# Side-chain swaps in a minibinder against a PemK-like protein

The site on this PemK-like protein from Gammaproteobacteria posed a problem of mixed chemistry. Aliphatic side chains from strands and a helix lay beside threonines, basic residues and exposed backbone groups, so a binder had to cover nonpolar surface without stranding polar atoms away from water.

Target sequence: MAQLRINGNVRIGHVYDCNFGQFKKNGGGCTVSRDEAEIDYNYRIPNEMIKVRSVIVIGKHRGAYIVVPISATKEEAKKKEKEPEFQGFHVKLEHTDIPTTPRYPYGVDRWALCNLVTTVDGGRLQDLYNSESRSFVKAQKVSDETLDKIRKGVVIAIGLRDLVK

Starting binder, 65 residues: GRREAYPAAFNFLADVGLRGGDDDDYRRVREIQRFVEENPDDDDDMARWVRMLVEALVRRFEAAR

The two are predicted to dock like this:
């Protein structure tokens, strides 16, 4: 395949894999200068392994998207024990919020890490891959309740808890 | 252009929110505030997020002074 695939348009509240990519550089990791912005990302893959993480899309602007990474790590649990104001920072997903695949076995807890919210170009997004079926999985939307919690979690993470009801 | 301004603004505002910020950051937040005010027709999801973040961060900086 010459490039990453998304089936249809990127949709709000849906889960995708995001290719954050590690940049290759002698002695450190910056990639491509702006003078090479016309280079197709699929044309140039760094020698280092491309890092792919699942994300939830919570907003869009003309081919760019606001995304929140998903992790197996329970960072919020440690902070909840010590600092109540950090509650709601990481949102535990319902097990049905993510398609079941070998990467995401049913019943394994996952969290949306709202403090790692960032924006990405849509070209970095692709459908989740199921290695057993060797096919991409149609993107799935998290529940409306989960999406609402994630939006609120982002507001909390950036220090604006007073805006959340 | 305008396509790149909102993603960059969002990333900056979110970062300032997470780490706090100094007077240089506040100056940049005020520049983004003027940009948003000059583009009232921008009304997609990201523009709404940026507008909300700008207003809240300006208020937070002003209250801390």
């Amino acid at each position: 395949m010459a490039q990453l695939r998304i089936n249809g348009n990127v949709r709000i509240g849906h889960v995708y894999d995001c290719n954050f990519g590690q940049f290759k550089k002698n002695g450190g990791g910056c990639t491509v200068s702006r003078d090479e912005a016309e280079i197709d990302y699929n044309y140039r893959i760094p020698n280092e392994m491309i890092k792919v993480r699942s994300v939830i899309v919570i907003g869009k602007h003309r081919g760019a998207y606001i995304v929140v990474p998903i992790s197996a790590t329970k960072e919020e649990a440690k902070k909840k024990e010590k600092e109540p104001e950090f509650q709601g920072f990481h949102v535990k997903l319902e097990h049905t919020d993510i398609p079941t695949t070998p990467r995401y076995p049913y019943g394994v807890d996952r969290w949306a890490l709202c403090n790692l919210v960032t924006t990405v170009d849509g070209g970095r997004l692709q459908d989740l891959y199921n290695s057993e079926s060797r096919s991409f999985v149609k993107a799935q939307k998290v529940s409306d309740e989960t999406l609402d919690k994630i939006r609120k979690g982002v507001v909390i993470a950036i220090g604006l808890r007073d805006l959340v009801k | 252009g305008r396509r790149e301004a909102y993603p960059a603004a969002f990333n900056f505002l979110a970062d300032v929110g997470l780490r706090g910020g100094d007077d240089d950051d506040y100056r940049r937040v005020r520049e983004i505030q003027r940009f948003v005010e000059e583009n009232p027709d921008d009304d997609d999801d990201m523009a709404r997020w940026v507008r909300m973040l700008v207003e809240a961060l300006v208020r937070r900086f002003e209250a801390a002074r």

The binder met the site mainly through helices 1 and 3 and the loop before helix 3. All structures and outcomes were computed, and none was confirmed by experiment. Each design was made from and compared with the current lead, initially the starting binder.

## A8E

The A8E swap was predicted to be tolerated, with little change. Neither alanine nor glutamate at this helix 1 position made steady contact with the target, and the swap was not kept.

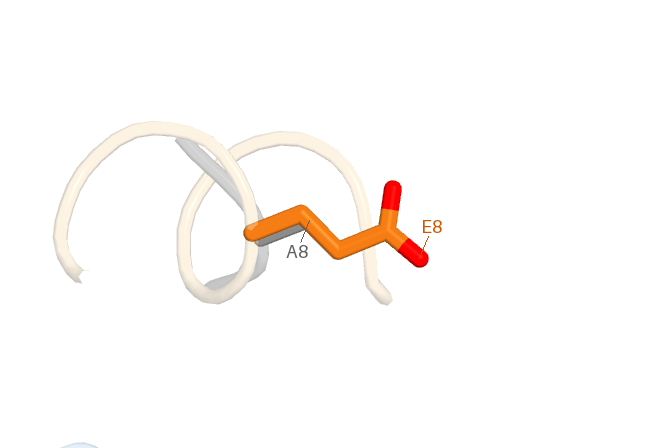
Binder swap A8E, with the old side chain gray and the new one orange; target residues, blue in other close-ups, were too distant to draw. Each close-up shows one of several predicted models, with close polar atoms joined by dashes; some don't hold up in repeat predictions, and the text doesn't count them.

## E4Y

By the model, E4Y left the binder about as likely to bind. The aromatic ring, like the glutamate it replaced on helix 1, found no steady target partner. The current lead stood.

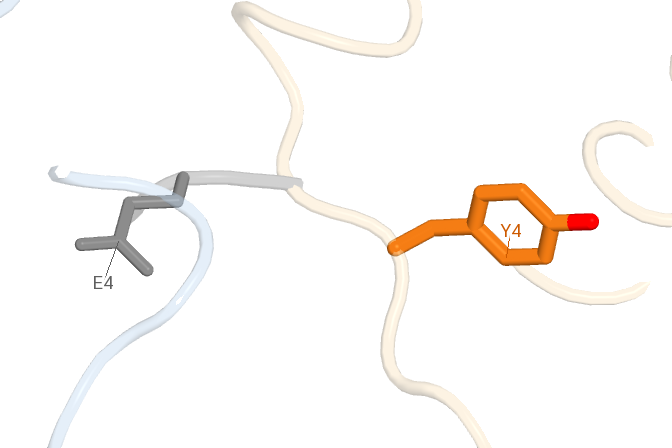
E4Y, with the old binder laid onto the new pose and no target residue near enough to draw.

## M46W

M46W was predicted to be severely damaging and was dropped. On binder helix 3, Met46 had formed a backbone-to-backbone hydrogen bond with target Lys60 and nestled among target Lys60, His61, Ala64, Tyr65, Ile66 and Thr119. With tryptophan, the binder could not be placed reliably, suggesting that a rigid double ring did not fit where a flexible chain had.

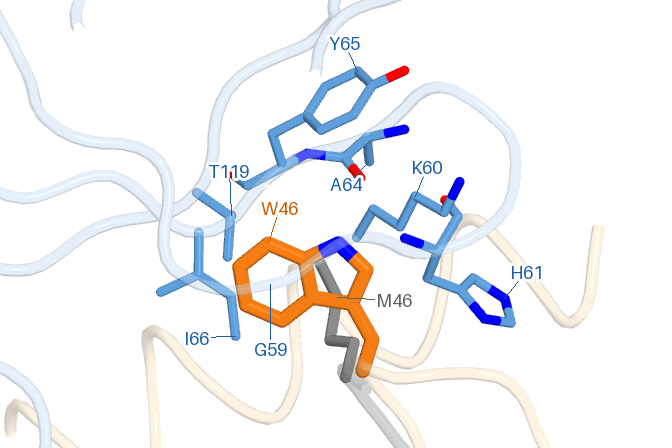
M46W laid onto the earlier pose, near target Lys60, His61, Tyr65 and Ile66.

## E4Q, N11S and L53A

Together, E4Q, N11S and L53A were computed to be strongly unfavorable and were discarded. Binder Asn11, on helix 1, had hydrogen-bonded to target Thr118 and Thr119, while Leu53, on helix 3, had rested against target Ile158. No dependable complex emerged. Shortening those side chains seemed a likelier cause than changing position 4, which lacked steady contacts, but the effects were not separated.

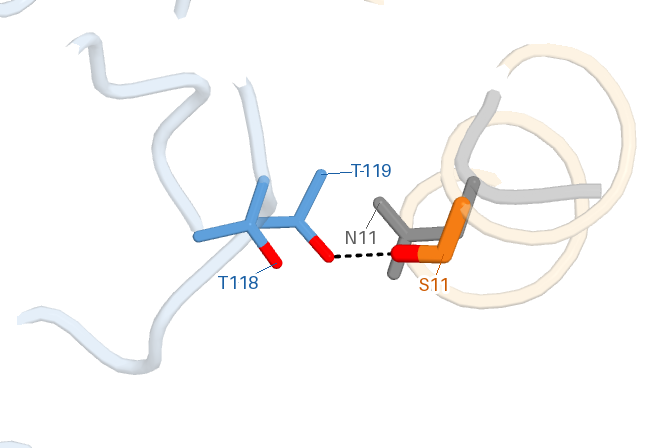
N11S beside target Thr118 and Thr119.

## W49L

W49L made binding far less likely, by the model, and was rejected. Trp49 of binder helix 3 had spanned target strand residues Ile58 and Ile66 and helix residues Arg151, Val154 and Val155. The leucine design had no well-defined binding mode, probably because the smaller side chain could not bridge that broad surface.

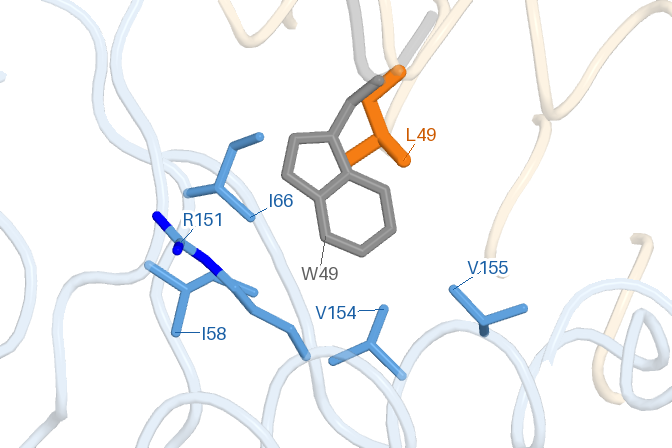
W49L among target Ile58, Ile66, Arg151, Val154 and Val155.

## Y6M, A14F and M46A

The combination of Y6M, A14F and M46A was predicted to be tolerated, without displacing the current lead. On binder helix 1, Met6 touched target His61 as tyrosine had, and Phe14 extended alanine's contact with target Ile158 to Asn115, Val117 and Val154. Binder Ala46 kept the backbone bond to target Lys60 but packed only against His61. Among other shifts, binder Leu53 lost contact with target Ile158. Added packing at position 14 may have offset the loss at position 46.

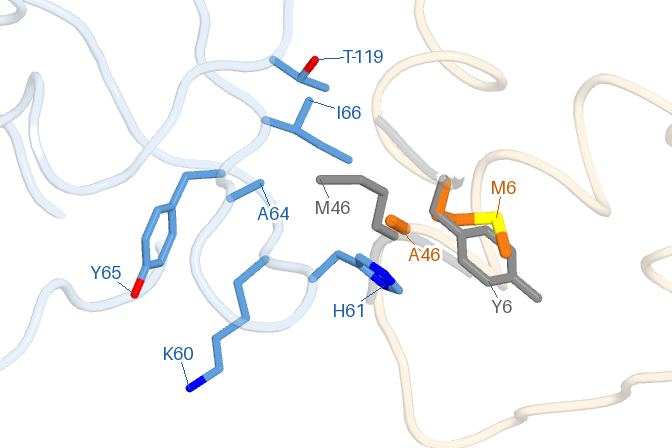
M46A and Y6M near target Lys60, His61, Ala64 and Ile66.

## L53Y

L53Y was computed to be unfavorable and was not retained. Tyrosine preserved leucine's contact with target Ile158 and also reached target Leu160, while binder Leu18 lost its contact with target Ala157. The larger, hydroxyl-bearing ring may have suited this aliphatic patch poorly or disturbed the packing of helix 1.

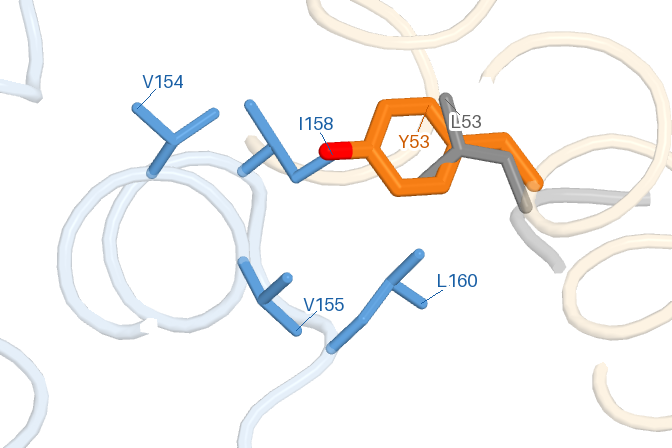
L53Y beside target Val154, Val155, Ile158 and Leu160.

## M46K, A56I and R60V

The model rated the design with M46K, A56I and R60V much less likely to bind, and it was set aside without a credible docked structure. On binder helix 3, Ala56 had lain against target Leu160, and Arg60 had only grazed target Ile158 and Gly159. A charge in methionine's largely nonpolar niche was one plausible cause, and crowding at position 56 another.

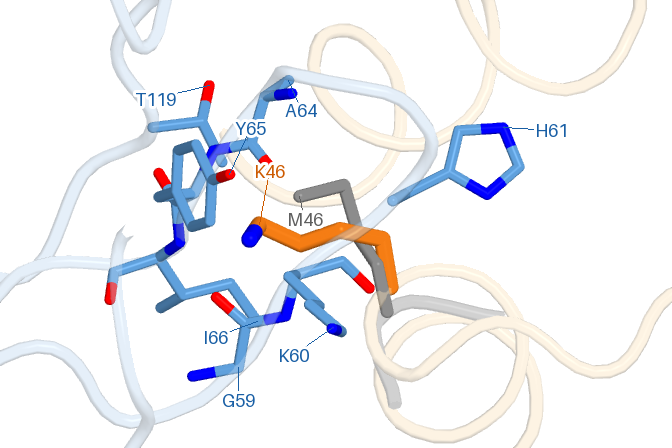
M46K laid onto the earlier pose, near target Lys60, His61, Ala64 and Ile66.

## E4R and D44S

E4R with D44S was predicted to be advantageous, and this design became the current lead. Binder Arg4 had no steady partner, and Ser44, in the loop before helix 3, touched and hydrogen-bonded to target His61 just as aspartate had. Binder Asp45 gained contact with target Ile12, while binder Leu18 lost target Ala157. These contacts did not clearly explain the gain, and neither swap could be credited alone.

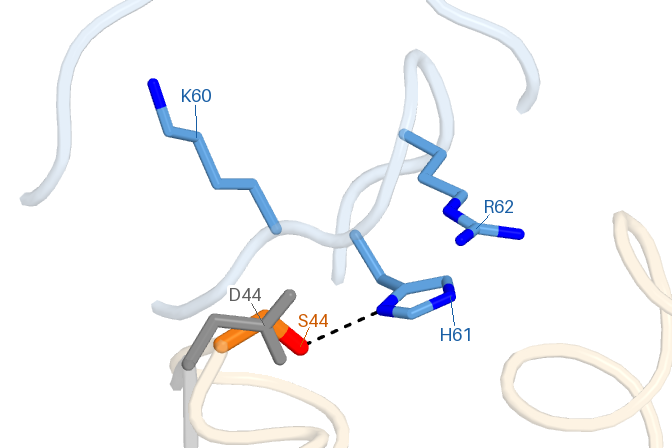
D44S beside target Lys60, His61 and Arg62.

## N11S, D15R and G17N

The helix 1 swaps N11S, D15R and G17N were computed to be highly unfavorable and were dropped. Binder Asn11 had hydrogen-bonded to target Thr119, whereas binder Asp15 had no steady contact and Gly17 merely brushed target Ile158 and Gly159. The new design's placement was uncertain. Serine may have been too short to keep asparagine's bonds, although the other swaps could have contributed.

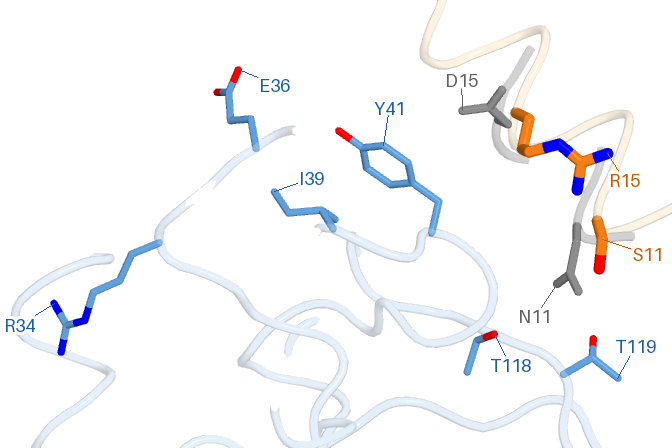
N11S and D15R with target Arg34, Glu36, Tyr41, Thr118 and Thr119.

## L18R

L18R made the binder more likely to bind, by the model, and was carried into the current lead. Leu18, on binder helix 1, had shared a backbone hydrogen bond with target Ile158. Arginine retained it, packed against that isoleucine and added a hydrogen bond to the backbone of target Asn115, although binder Met46 lost contact with target Thr119. Arginine probably suited this spot by combining an aliphatic stem with a hydrogen-bonding tip.

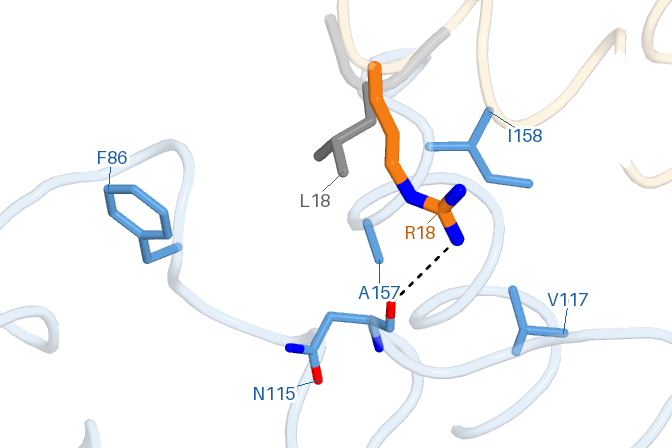
L18R near target Asn115, Val117, Ala157 and Ile158.

## R4E, A8E and V36A

R4E, A8E and V36A were together predicted to be very damaging and were not adopted. The contacts did not explain this: binder Glu4 gained a salt bridge to target Arg62, and the backbone of binder Pro7 gained a hydrogen bond to target Thr119. Positions 8 and 36 had no steady target contact before or after. Trimming Val36 in helix 2 might have loosened the binder's own fold, or losing Arg4 might have mattered.

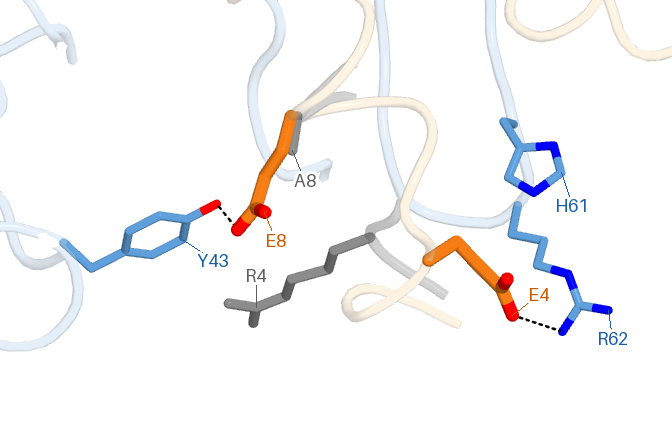
R4E and A8E, with the old binder laid onto the new pose, near target Tyr43, His61 and Arg62.

## N11F, M46E and A56V

With N11F, M46E and A56V, modelled binding became far less likely, so the current lead remained. No reliable arrangement was found. Phenylalanine could not supply asparagine's side-chain hydrogen bonds to target Thr119, glutamate put a charge where methionine had met target Ala64 and Ile66, and valine added bulk where alanine had met target Leu160 and Leu163. Any of these could have been responsible.

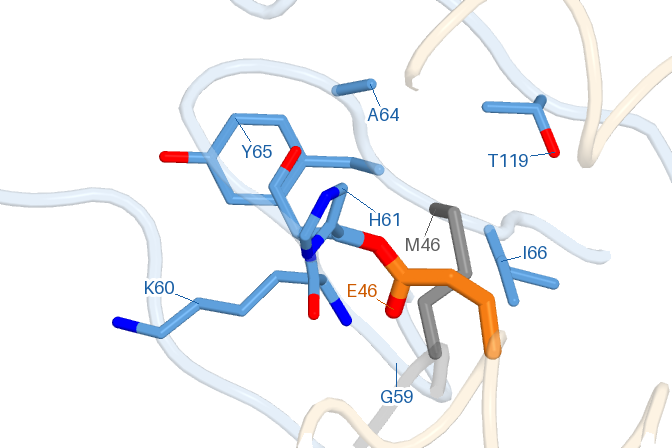
M46E among target Lys60, His61, Ala64, Tyr65 and Ile66.

## R18V, S44N and W49Y

R18V, S44N and W49Y were computed to be strongly unfavorable as a set and were discarded. The binder had no settled position on the target. Valine could not reproduce arginine's bond to target Asn115, and asparagine altered a partner of target His61. Tyrosine probably covered less than binder Trp49, which in the current lead also hydrogen-bonded to the backbone of target Ile58. Their individual shares remained unknown.

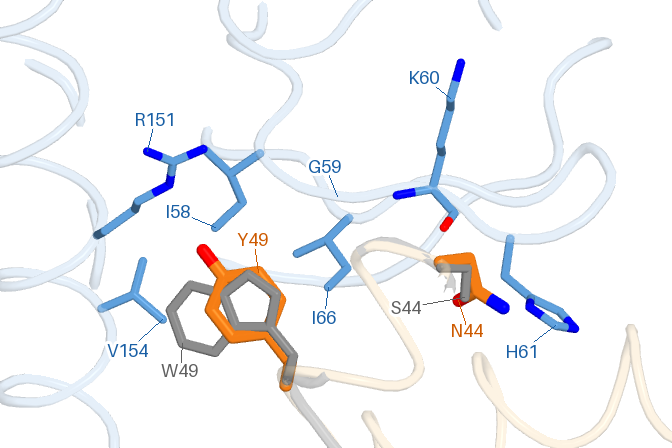
W49Y and S44N laid onto the earlier pose, near target Ile58, His61, Ile66 and Val154.

## A8E and V29I

A8E with V29I was computed to be roughly neutral and was not carried forward. Binder Glu8 only skimmed target Tyr41, and position 29, in helix 2, made no steady target contact as either valine or isoleucine.

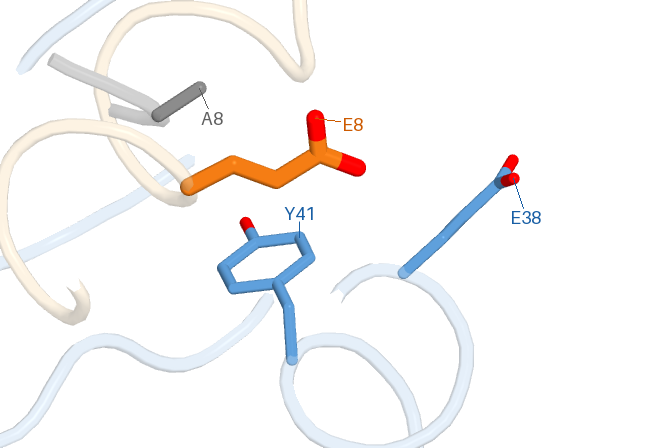
A8E near target Glu38 and Tyr41.

## W49L alongside Arg4, Arg18 and Ser44

Repeated in the current lead, W49L was again predicted to be severely damaging and was rejected. The model gave no trustworthy complex. Leucine, though hydrophobic, lacked both the indole's broad face and its hydrogen-bond donor, which likely mattered between target Ile58 and Val154.

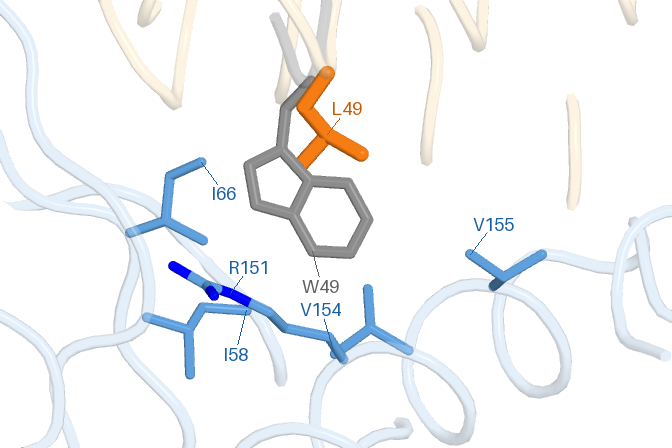
W49L with target Ile58, Ile66, Arg151, Val154 and Val155.

## F10K, L13F and R18F

The design bearing F10K, L13F and R18F was much less likely to bind, by the model, and was dropped with its binding mode unresolved. On binder helix 1, Phe10 had covered target Ile66, Val117 and Thr119, while Leu13 scarcely reached target Ile158. Plausible causes included a charge on that largely nonpolar patch, extra bulk at position 13 and loss of arginine's bond to target Asn115.

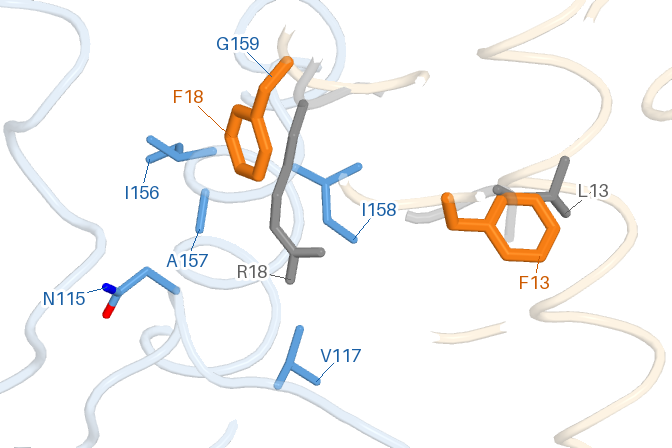
R18F and L13F laid onto the earlier pose, near target Asn115, Val117, Ala157 and Ile158.

## F10Y, N11D and L13Q

Combining F10Y, N11D and L13Q was computed to be highly unfavorable, leaving the current lead in place. Each swap made helix 1 more polar, and no convincing complex resulted. Burying a hydroxyl near target Ile66 and Val117, or a carboxylate against target Thr119, may have been costly, and glutamine may have weakened the binder's internal packing.

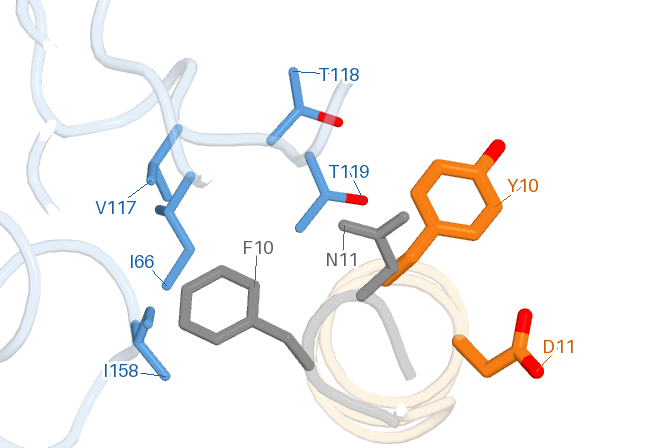
F10Y and N11D laid onto the earlier pose, near target Ile66, Val117, Thr118 and Thr119.

## A8E, N11L and V36L

A8E, N11L and V36L were jointly predicted to be advantageous, and all were kept. Binder Leu11 exchanged asparagine's hydrogen bonds to target Thr119 for packing against both Thr118 and Thr119, whose methyl groups could suit an aliphatic partner. Positions 8 and 36 still lacked steady target contacts. Because A8E had been neutral alone, the gain plausibly came from Leu11, from Leu36 supporting the fold, or from both.

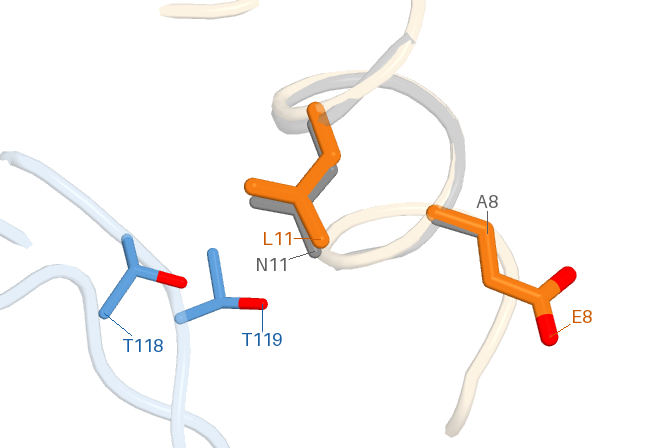
N11L and A8E with target Thr118 and Thr119.

## The design with E4R, A8E, N11L, L18R, V36L and D44S

Best design overall: GRRRAYPEAFLFLADVGRRGGDDDDYRRVREIQRFLEENPDDDSDMARWVRMLVEALVRRFEAAR

By the model, this design was far more likely to bind than the starting binder, and its interface was predicted with confidence.

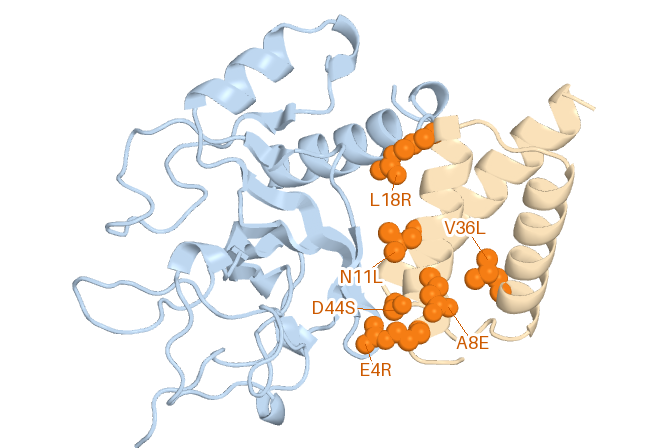
The whole final complex, with the target pale blue, the binder pale orange and side chains that differed from the start as orange spheres.

The predictions favored a hydrophobic center built on binder Trp49, which bridged the target's strands and helix. Beside it, binder Phe10 covered target Ile66 and Val117, and flexible Met46 lay along target Lys60, His61 and Ala64 to Ile66. Binder Leu53 and Ala56 continued the aliphatic surface over target Ile158, Leu160 and Leu163, and binder Leu11 met the paired threonines. The preferences at positions 10, 11 and 56 were less certain, resting only on combined swaps.

Around that center, the predictions favored polar groups with defined partners, most clearly binder Arg18 reaching the backbone of target Asn115. The best design also placed a small hydrogen-bonding residue, Ser44, against target Lys60 and His61, and paired binder Asp42 with target Arg62.

The clearest swaps to avoid were leucine at binder position 49, tryptophan at 46 and tyrosine at 53. Combined swaps also argued, more tentatively, against charge at 46, more polar residues at 10, serine, aspartate or phenylalanine at 11, and alanine at 36. Overall, the model preferred closely sized nonpolar side chains in the middle of the site and hydrogen bonds at its rim.